Side-chain changes in a nanobody designed against an ABC transporter substrate-binding protein

The starting design was a nanobody modelled against a helical face of an ABC transporter substrate-binding protein from Nitrospiraceae. Every structure and outcome described here was computed, and none was confirmed by experiment.

Target sequence: MVVVKSTIDEVIRLVTDEQLKSPEQLSHRRQLLEEAIGKHFDFEEMAKRSLAAHWKGRKRADHEKFVNLFQSLLSKTYAGKIENYSGETVNYLKERLKDGYAEVQTTIVSPKTEITLDYRLLVKDDNWQVYDVVVDGVSLVKNYRVQFDRIIRDSSYEELVKTLREKSEEITAP

Starting nanobody: QVQLQESGGGLVQPGGSLRLSCAASGTILFRFPTGWYRQAPGKERELVAYIYSSGGTEYAESVEGRFTISRDNVKNTLYLQMNSLKPEDTAMYYCRDAMTNSWGQGTQVTVSS

Folding the sequences together gives this model.
Amino acid sequence: MVVVKSTIDEVIRLVTDEQLKSPEQLSHRRQLLEEAIGKHFDFEEMAKRSLAAHWKGRKRADHEKFVNLFQSLLSKTYAGKIENYSGETVNYLKERLKDGYAEVQTTIVSPKTEITLDYRLLVKDDNWQVYDVVVDGVSLVKNYRVQFDRIIRDSSYEELVKTLREKSEEITAP
Amino acid sequence: QVQLQESGGGLVQPGGSLRLSCAASGTILFRFPTGWYRQAPGKERELVAYIYSSGGTEYAESVEGRFTISRDNVKNTLYLQMNSLKPEDTAMYYCRDAMTNSWGQGTQVTVSS
Repeated sequence: MVVVKSTIDEVIRLVTDEQLKSPEQLSHRRQLLEEAIGKHFDFEEMAKRSLAAHWKGRKRADHEKFVNLFQSLLSKTYAGKIENYSGETVNYLKERLKDGYAEVQTTIVSPKTEITLDYRLLVKDDNWQVYDVVVDGVSLVKNYRVQFDRIIRDSSYEELVKTLREKSEEITAP
Repeated sequence: QVQLQESGGGLVQPGGSLRLSCAASGTILFRFPTGWYRQAPGKERELVAYIYSSGGTEYAESVEGRFTISRDNVKNTLYLQMNSLKPEDTAMYYCRDAMTNSWGQGTQVTVSS
């Protein structure tokens, strides 16, 4: 729970900082957001789980490229959503620990909406890191796994890489 | 404020060489994968060369073996060494900041006899 709460508190601080809100500060704010989130998110584990069986048999260099590209895509996606923060309340509901894994259940509440966010963590070298986020019951990793599997089966791994690159180049986030 | 300044373009004969530079300020250019893109008259912008934060590279088939992308993390500068230039390489060349999805103004490369 401490890892998730400290990350969320820092993210909220960054997006509400008036000195960072100008268009001239956009790159700087996004850099700070990436540092805060990247400290406790295991993007390699997320990418590995998102490729699932397709991760096997690939060279380390291919894994490094894919993780780097995947992290770039997620960074763009979540920065856009986080920057739309408007004072919602974050409630920390429950933490479960078992066998080097943890789950932290939260809600984000506004007057009109409530969104459930569950963080799944694992420990590596005494470091707790997030490897999946479940948004209203939909696992981020599982959702990407379905999409990546479909592209690879219908086309190729190389086509998946091209698709992720093109998606990271879009002006507007979904 | 992010600023991207491409330079090093010019007029060159077929078989010649040019070295492009993209100097960036207000961002960390290599935090995420980025590369060189080009746009010839009447055509869509296309990827020429791509460099990952880890240092790995990829190239368009049309330039493989002739072009080399590289970077200087200290100077926050992206480079493209272009050898054995062909008339088909004539285009405006751009770099991109992945953090903000910002593009530079471009530098013109013209290959003609």

Residues are numbered sequentially along each chain, not by an antibody scheme, and all mutations were in the nanobody. In its first binding loop, CDR1, Arg31 formed a salt bridge with target Glu34, while Phe32 and Pro33 lay against the helices. In CDR2, Tyr50 and Glu58 met target Arg165, and Tyr52 and Ser53 met target Asn68. CDR3 placed Met99 against target Arg30 and Gln31. Each mutant was compared with its parent, the best design up to that point.

The first mutant changed arginine 31 to histidine in CDR1 and tyrosine 50 to glutamate in CDR2. The predicted change in binding was a large decrease. The old side chains had paired with target Glu34 and rested on target Arg165, respectively, but the mutant could not be placed reliably. Losing either a positive charge or an aromatic face could have been responsible.

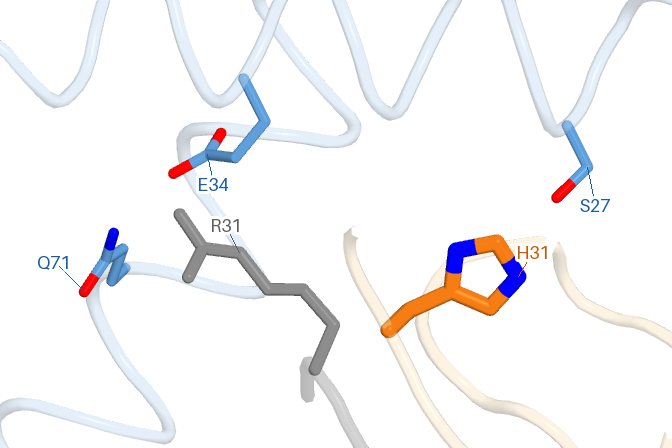
Arginine 31 to histidine, overlaid on the parent's pose, with the old side chain gray, the new one orange, and target Ser27, Glu34 and Gln71 blue. Dashes in these pictures mark polar contacts in a single prediction; only those that persist from model to model count as bonds in the text.

The next mutant changed threonine 27 to isoleucine and phenylalanine 32 to tyrosine, both in CDR1. By the model's reckoning it was a far stronger binder, and it became the parent. Thr27 had hydrogen-bonded to target Ser27, which Ile27 only grazed. Phe32 had lain against target Glu34, Gln71, Ser72 and Ser75, whereas Tyr32 concentrated on Glu34 and hydrogen-bonded to it, a natural pairing for a hydroxyl and a carboxylate. The nanobody also shifted, bringing its Arg31 against target Gln31 and taking its Met99 off target Arg30. Neither mutation could be credited alone.

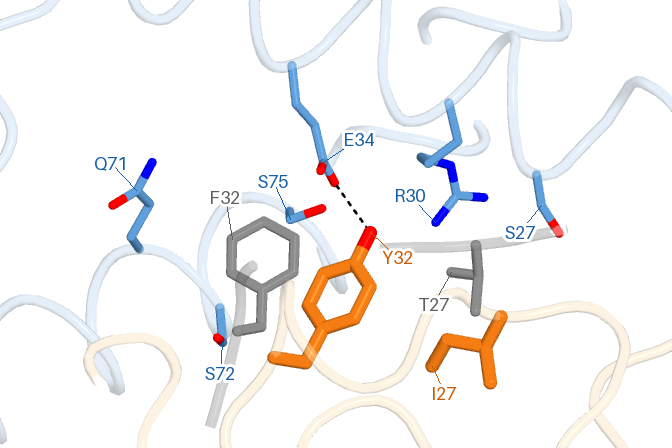
Phenylalanine 32 to tyrosine and threonine 27 to isoleucine, with target Ser27, Arg30, Glu34, Gln71, Ser72 and Ser75.

Mutating serine 53 to glutamine in CDR2 compromised predicted affinity, and the parent was kept. Ser53 had hydrogen-bonded to target Asn68. The longer glutamine also bonded there and reached target Ser72, while the neighbouring nanobody Ser54 gained bonds to Asn68. However, nanobody Pro33 left Asn68, and Tyr52 lost a hydrogen bond to target Arg165. In this parent, the losses may have outweighed the gains.

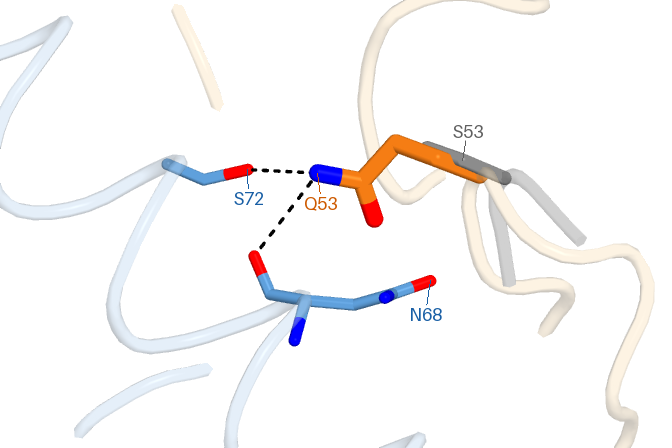
Serine 53 to glutamine, with target Asn68 and Ser72.

For threonine 100 to serine in CDR3, the computed verdict was an improved binder. Thr100 had only brushed target Lys76, but Ser100 made a backbone hydrogen bond with it, and nanobody Met99 settled against target Ser72. Removing threonine's methyl branch may have let the loop fit the helix more closely. The mutation was carried forward.

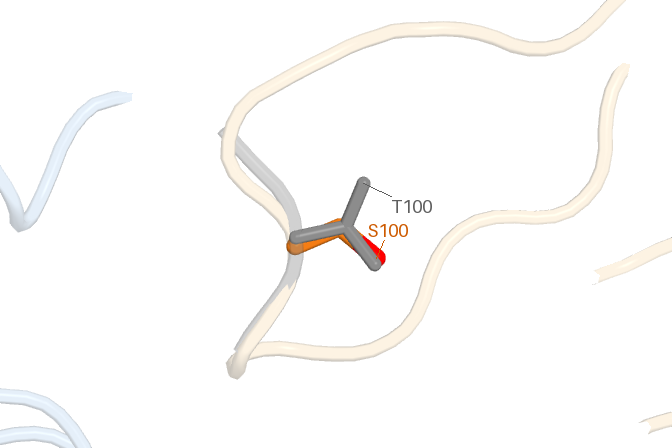
Threonine 100 to serine, with no target residue near enough to be drawn.

With tyrosine 50 changed to tryptophan in CDR2, the nanobody was predicted to underperform its parent by a wide margin. Tyr50 had touched target Leu69 and Arg165, and tryptophan kept only Arg165. A new hydrogen bond from framework Tyr37 to target Glu166 did not compensate. The larger ring probably fitted this space poorly, suggesting that aromatic character alone was not enough.

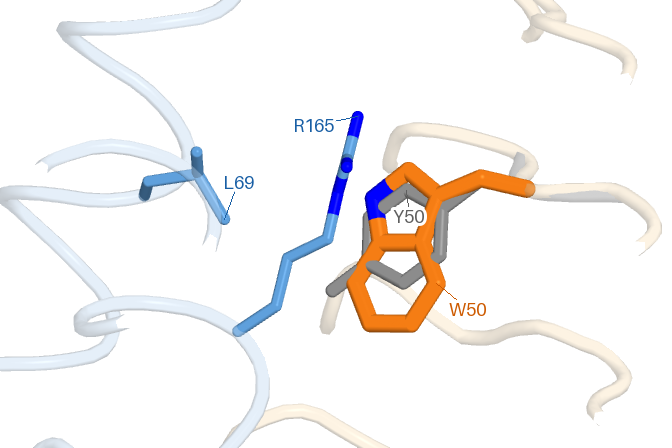
Tyrosine 50 to tryptophan, with target Leu69 and Arg165.

Changing arginine 31 to lysine in CDR1 gave a decrease in predicted binding. The parent's arginine formed salt bridges with target Glu34 and Glu35, while lysine retained only the contact with target Gln31. Both side chains are positive, so the difference likely lay in arginine's broad guanidinium group, which can span neighbouring carboxylates.

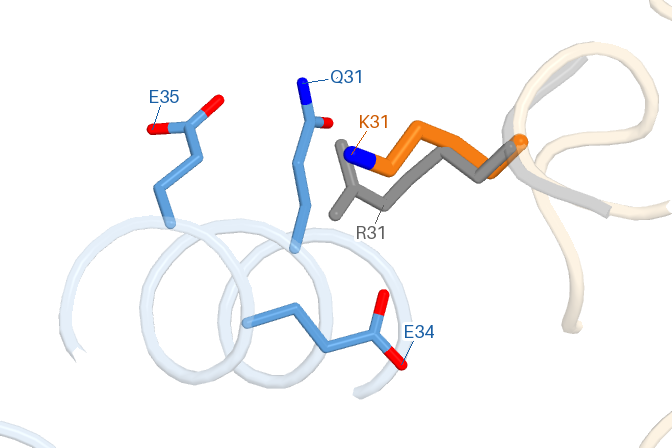
Arginine 31 to lysine, with target Gln31, Glu34 and Glu35.

The mutant with isoleucine 28 changed to phenylalanine in CDR1 was, as modelled, about as good a binder as the parent. Ile28 had rested on target Ser27 and Gln31. The ring kept only Gln31, but nanobody Gly26 gained a backbone hydrogen bond to Ser27, apparently an even trade. Isoleucine stayed.

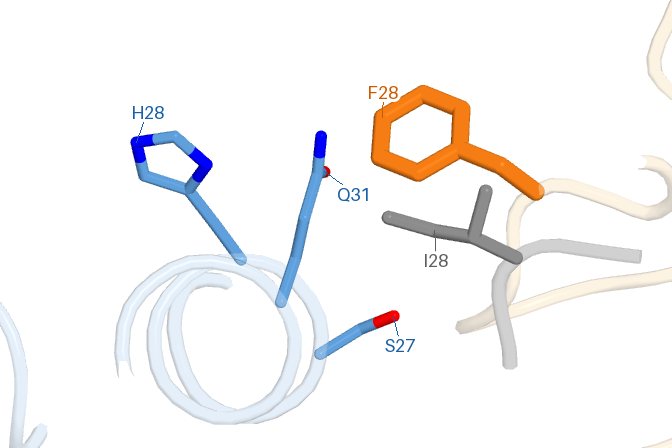
Isoleucine 28 to phenylalanine, with target Ser27, His28 and Gln31.

Mutating proline 33 to alanine in CDR1 severely compromised predicted affinity. The proline ring had sat against target Asn68 and Leu69, which alanine scarcely reached, and framework Leu47 lost its contact with target Arg165. Proline both fills space and restricts the backbone, and either property could have helped seat the loop.

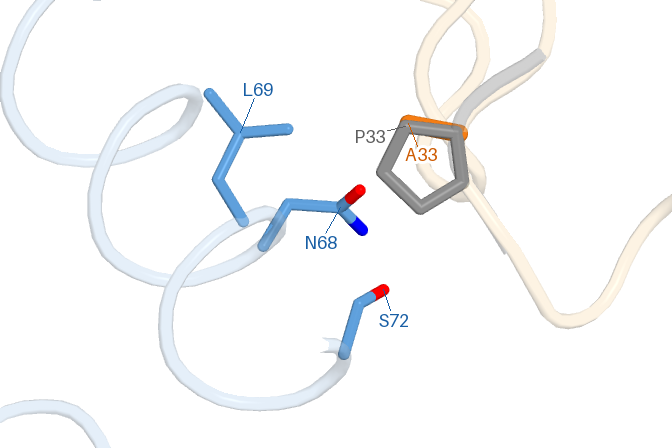
Proline 33 to alanine, with target Asn68, Leu69 and Ser72.

For asparagine 101 to glutamine in CDR3, the prediction was an impaired binder. Asn101 had hydrogen-bonded to target Lys76, whereas glutamine made only glancing contact, and nanobody Met99 came away from target Ser72. The extra methylene probably carried the amide out of position.

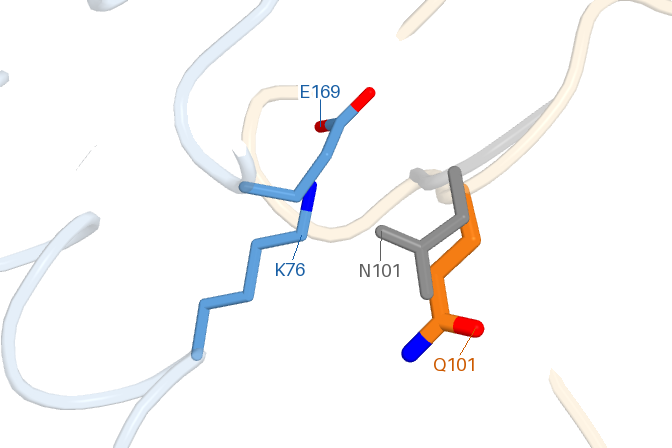
Asparagine 101 to glutamine, with target Lys76 and Glu169.

Serine 53 to glutamine was then assessed in the parent carrying Ser100. This mutant was predicted to outperform the parent, and replaced it. Where serine had offered only hydrogen bonds, Gln53 lay against target Asn68 and bonded to its backbone. Nanobody Ser54 also bonded to Asn68, and Tyr37 to target Glu166. Nanobody Tyr50 lost its contact with target Leu69, but Arg96 was no longer close to the like charge of target Lys76. The same mutation had fared worse alongside Thr100, so its value appeared to depend on the rest of the interface.

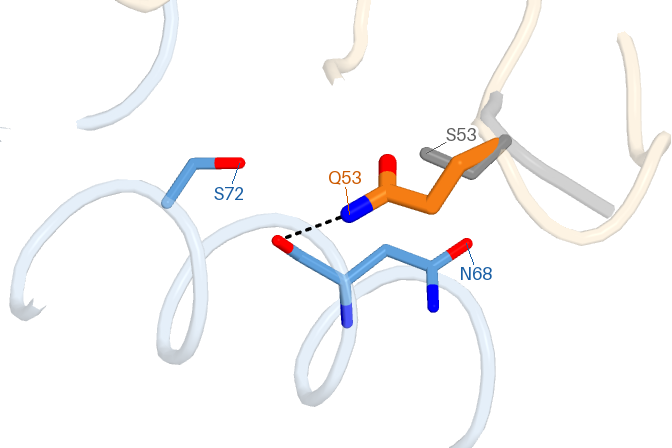
Serine 53 to glutamine, shown beside target Asn68 and Ser72.

Tyrosine 50 to serine was combined with glutamine 53 to threonine in CDR2, and predicted binding fell sharply. The parent's side chains had lain against target Arg165 and Asn68, respectively, but the mutant had no dependable pose from which to read contacts. Both replacements were smaller and may have left gaps, though their effects could not be separated.

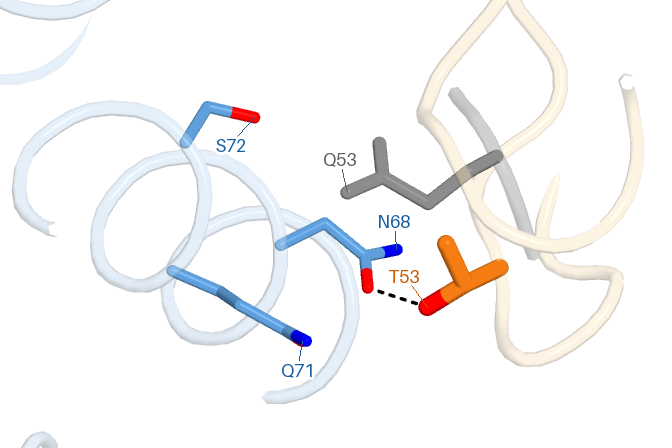
Glutamine 53 to threonine, with target Asn68, Gln71 and Ser72.

Changing threonine 57 to tryptophan in CDR2 gave, in the model's estimate, a binder on a par with the parent. Either residue made a backbone hydrogen bond to target Lys65. A main-chain contact need not depend on the side chain, which plausibly explained why so much added bulk mattered so little. Threonine was retained.

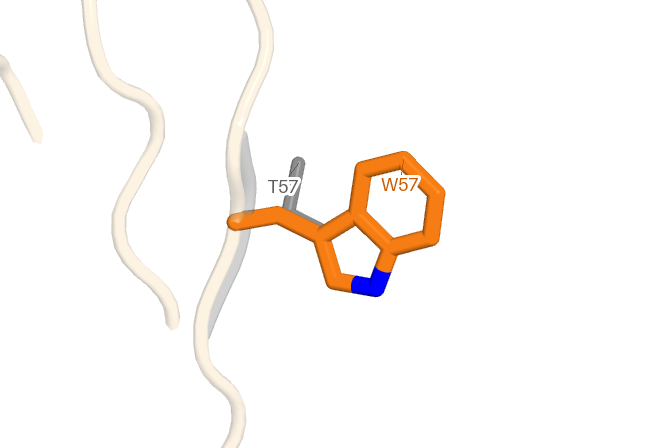
Threonine 57 to tryptophan, with no target residue close enough to show.

Together, arginine 31 to glutamate in CDR1 and tyrosine 50 to arginine in CDR2 greatly compromised expected affinity. The mutant could not be positioned with confidence. In the parent's pose, Glu31 would have faced target Glu34 and Glu35, the former salt-bridge partners, and Arg50 would have faced target Arg165. Repulsion at either site was a reasonable but untested explanation.

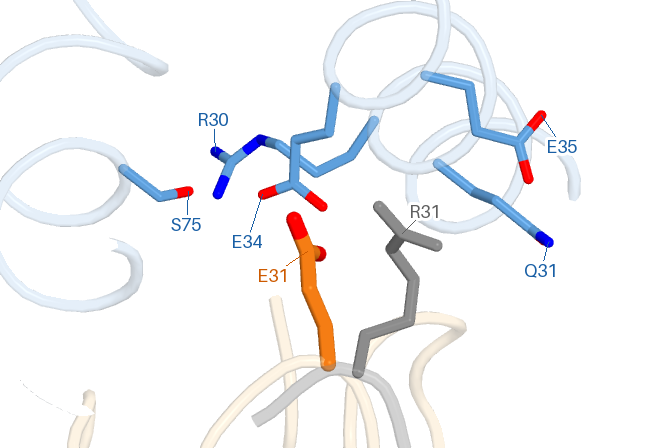
Arginine 31 to glutamate, overlaid on the parent's pose, with target Arg30, Gln31, Glu34, Glu35 and Ser75.

Another mutant paired isoleucine 28 to threonine in CDR1 with alanine 98 to leucine in CDR3. The computed verdict was a badly impaired binder. Thr28 exchanged packing against target Ser27 and Gln31 for a hydrogen bond to Ser27. Ala98 had skimmed the target, whereas Leu98 pressed on target Ser72 and made a backbone hydrogen bond with Lys76. Meanwhile, nanobody Pro33 lost target Asn68, and Arg96 lost target Glu166. Leucine may have wedged the surfaces apart, but neither mutation was tested alone.

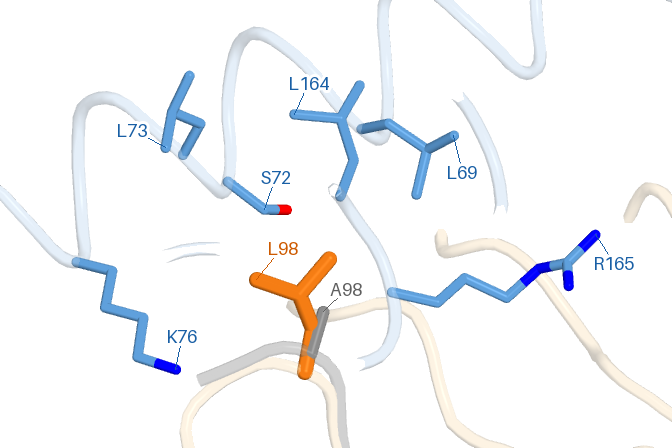
Alanine 98 to leucine, with target Leu69, Ser72, Leu73, Lys76, Leu164 and Arg165.

With glutamine 53 changed to serine and serine 54 to lysine in CDR2, the nanobody was predicted to underperform the parent. Ser53 hydrogen-bonded to target Asn68 without glutamine's packing. Lys54 gave up serine's bonds to Asn68 and found no stable partner. The bonds from nanobody Tyr37 to target Glu166 and from Thr57 to target Lys65 also disappeared. Ser53 had already ranked below glutamine in this background, so the lysine's share of the loss was uncertain.

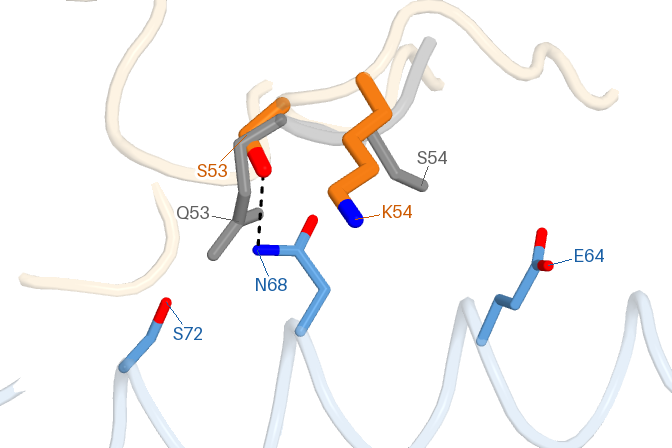
Glutamine 53 to serine and serine 54 to lysine, with target Glu64, Asn68 and Ser72.

For arginine 31 to asparagine in CDR1, the modelled change in binding was a decrease. Arginine had lain along target Gln31 and Glu34 and formed salt bridges with Glu34 and Glu35, while asparagine merely grazed Gln31. The short, neutral amide seemed to lack both the reach and the charge for this acidic patch, and the parent stood.

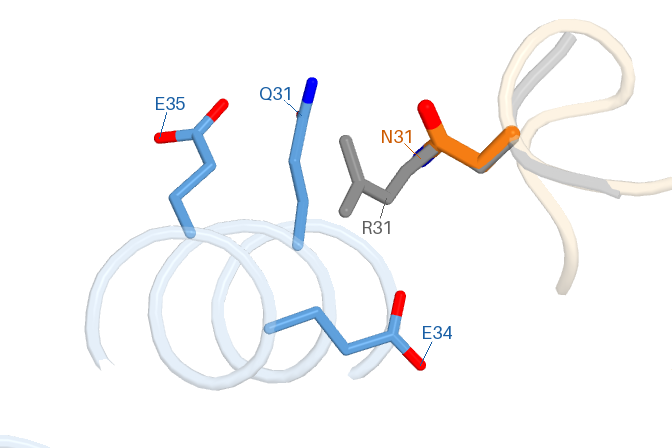
Arginine 31 to asparagine, with target Gln31, Glu34 and Glu35.

The best design overall combined threonine 27 to isoleucine, phenylalanine 32 to tyrosine, serine 53 to glutamine and threonine 100 to serine. Its interface was modelled with confidence, and it was predicted to bind far better than the starting design.

Final nanobody: QVQLQESGGGLVQPGGSLRLSCAASGIILFRYPTGWYRQAPGKERELVAYIYQSGGTEYAESVEGRFTISRDNVKNTLYLQMNSLKPEDTAMYYCRDAMSNSWGQGTQVTVSS

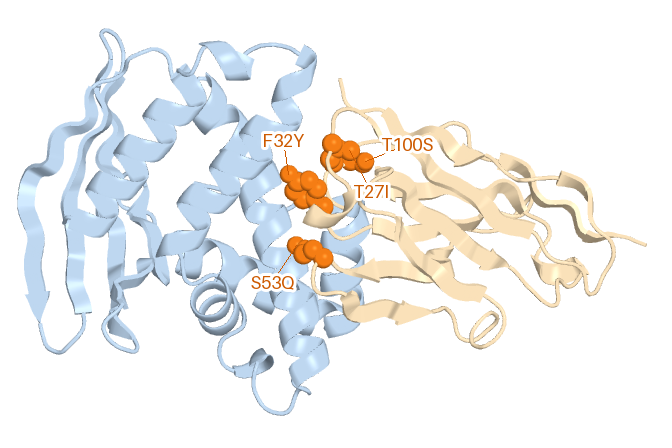
The final complex, with the target pale blue, the nanobody pale orange and the side chains that differ from the start as orange spheres.

Against this target, the predictions favored a long, positive arginine at nanobody position 31 to engage target Glu34 and Glu35. Beside it, they favored a hydrogen-bonding Tyr32, introduced only together with Ile27, and a rigid Pro33 against target Asn68 and Leu69. In CDR2, they favored Tyr50 against target Arg165 and the polar pair Gln53 and Ser54 at target Asn68, with glutamine preferred only once Ser100 was present. In CDR3, the short polar residues Ser100 and Asn101 suited target Lys76. Nanobody Tyr37, Leu47, Tyr52, Glu58, Arg96 and Met99 also lined the interface, but were never varied.

The predictions tolerated phenylalanine at nanobody position 28 and tryptophan at 57, without benefit. They argued against replacing Arg31 even with lysine, trimming Pro33 to alanine, enlarging Tyr50 or lengthening Asn101. Less certainly, because the evidence came from paired mutations, they also disfavored small or charged residues at position 50, threonine at 28, lysine at 54 and added bulk at 98.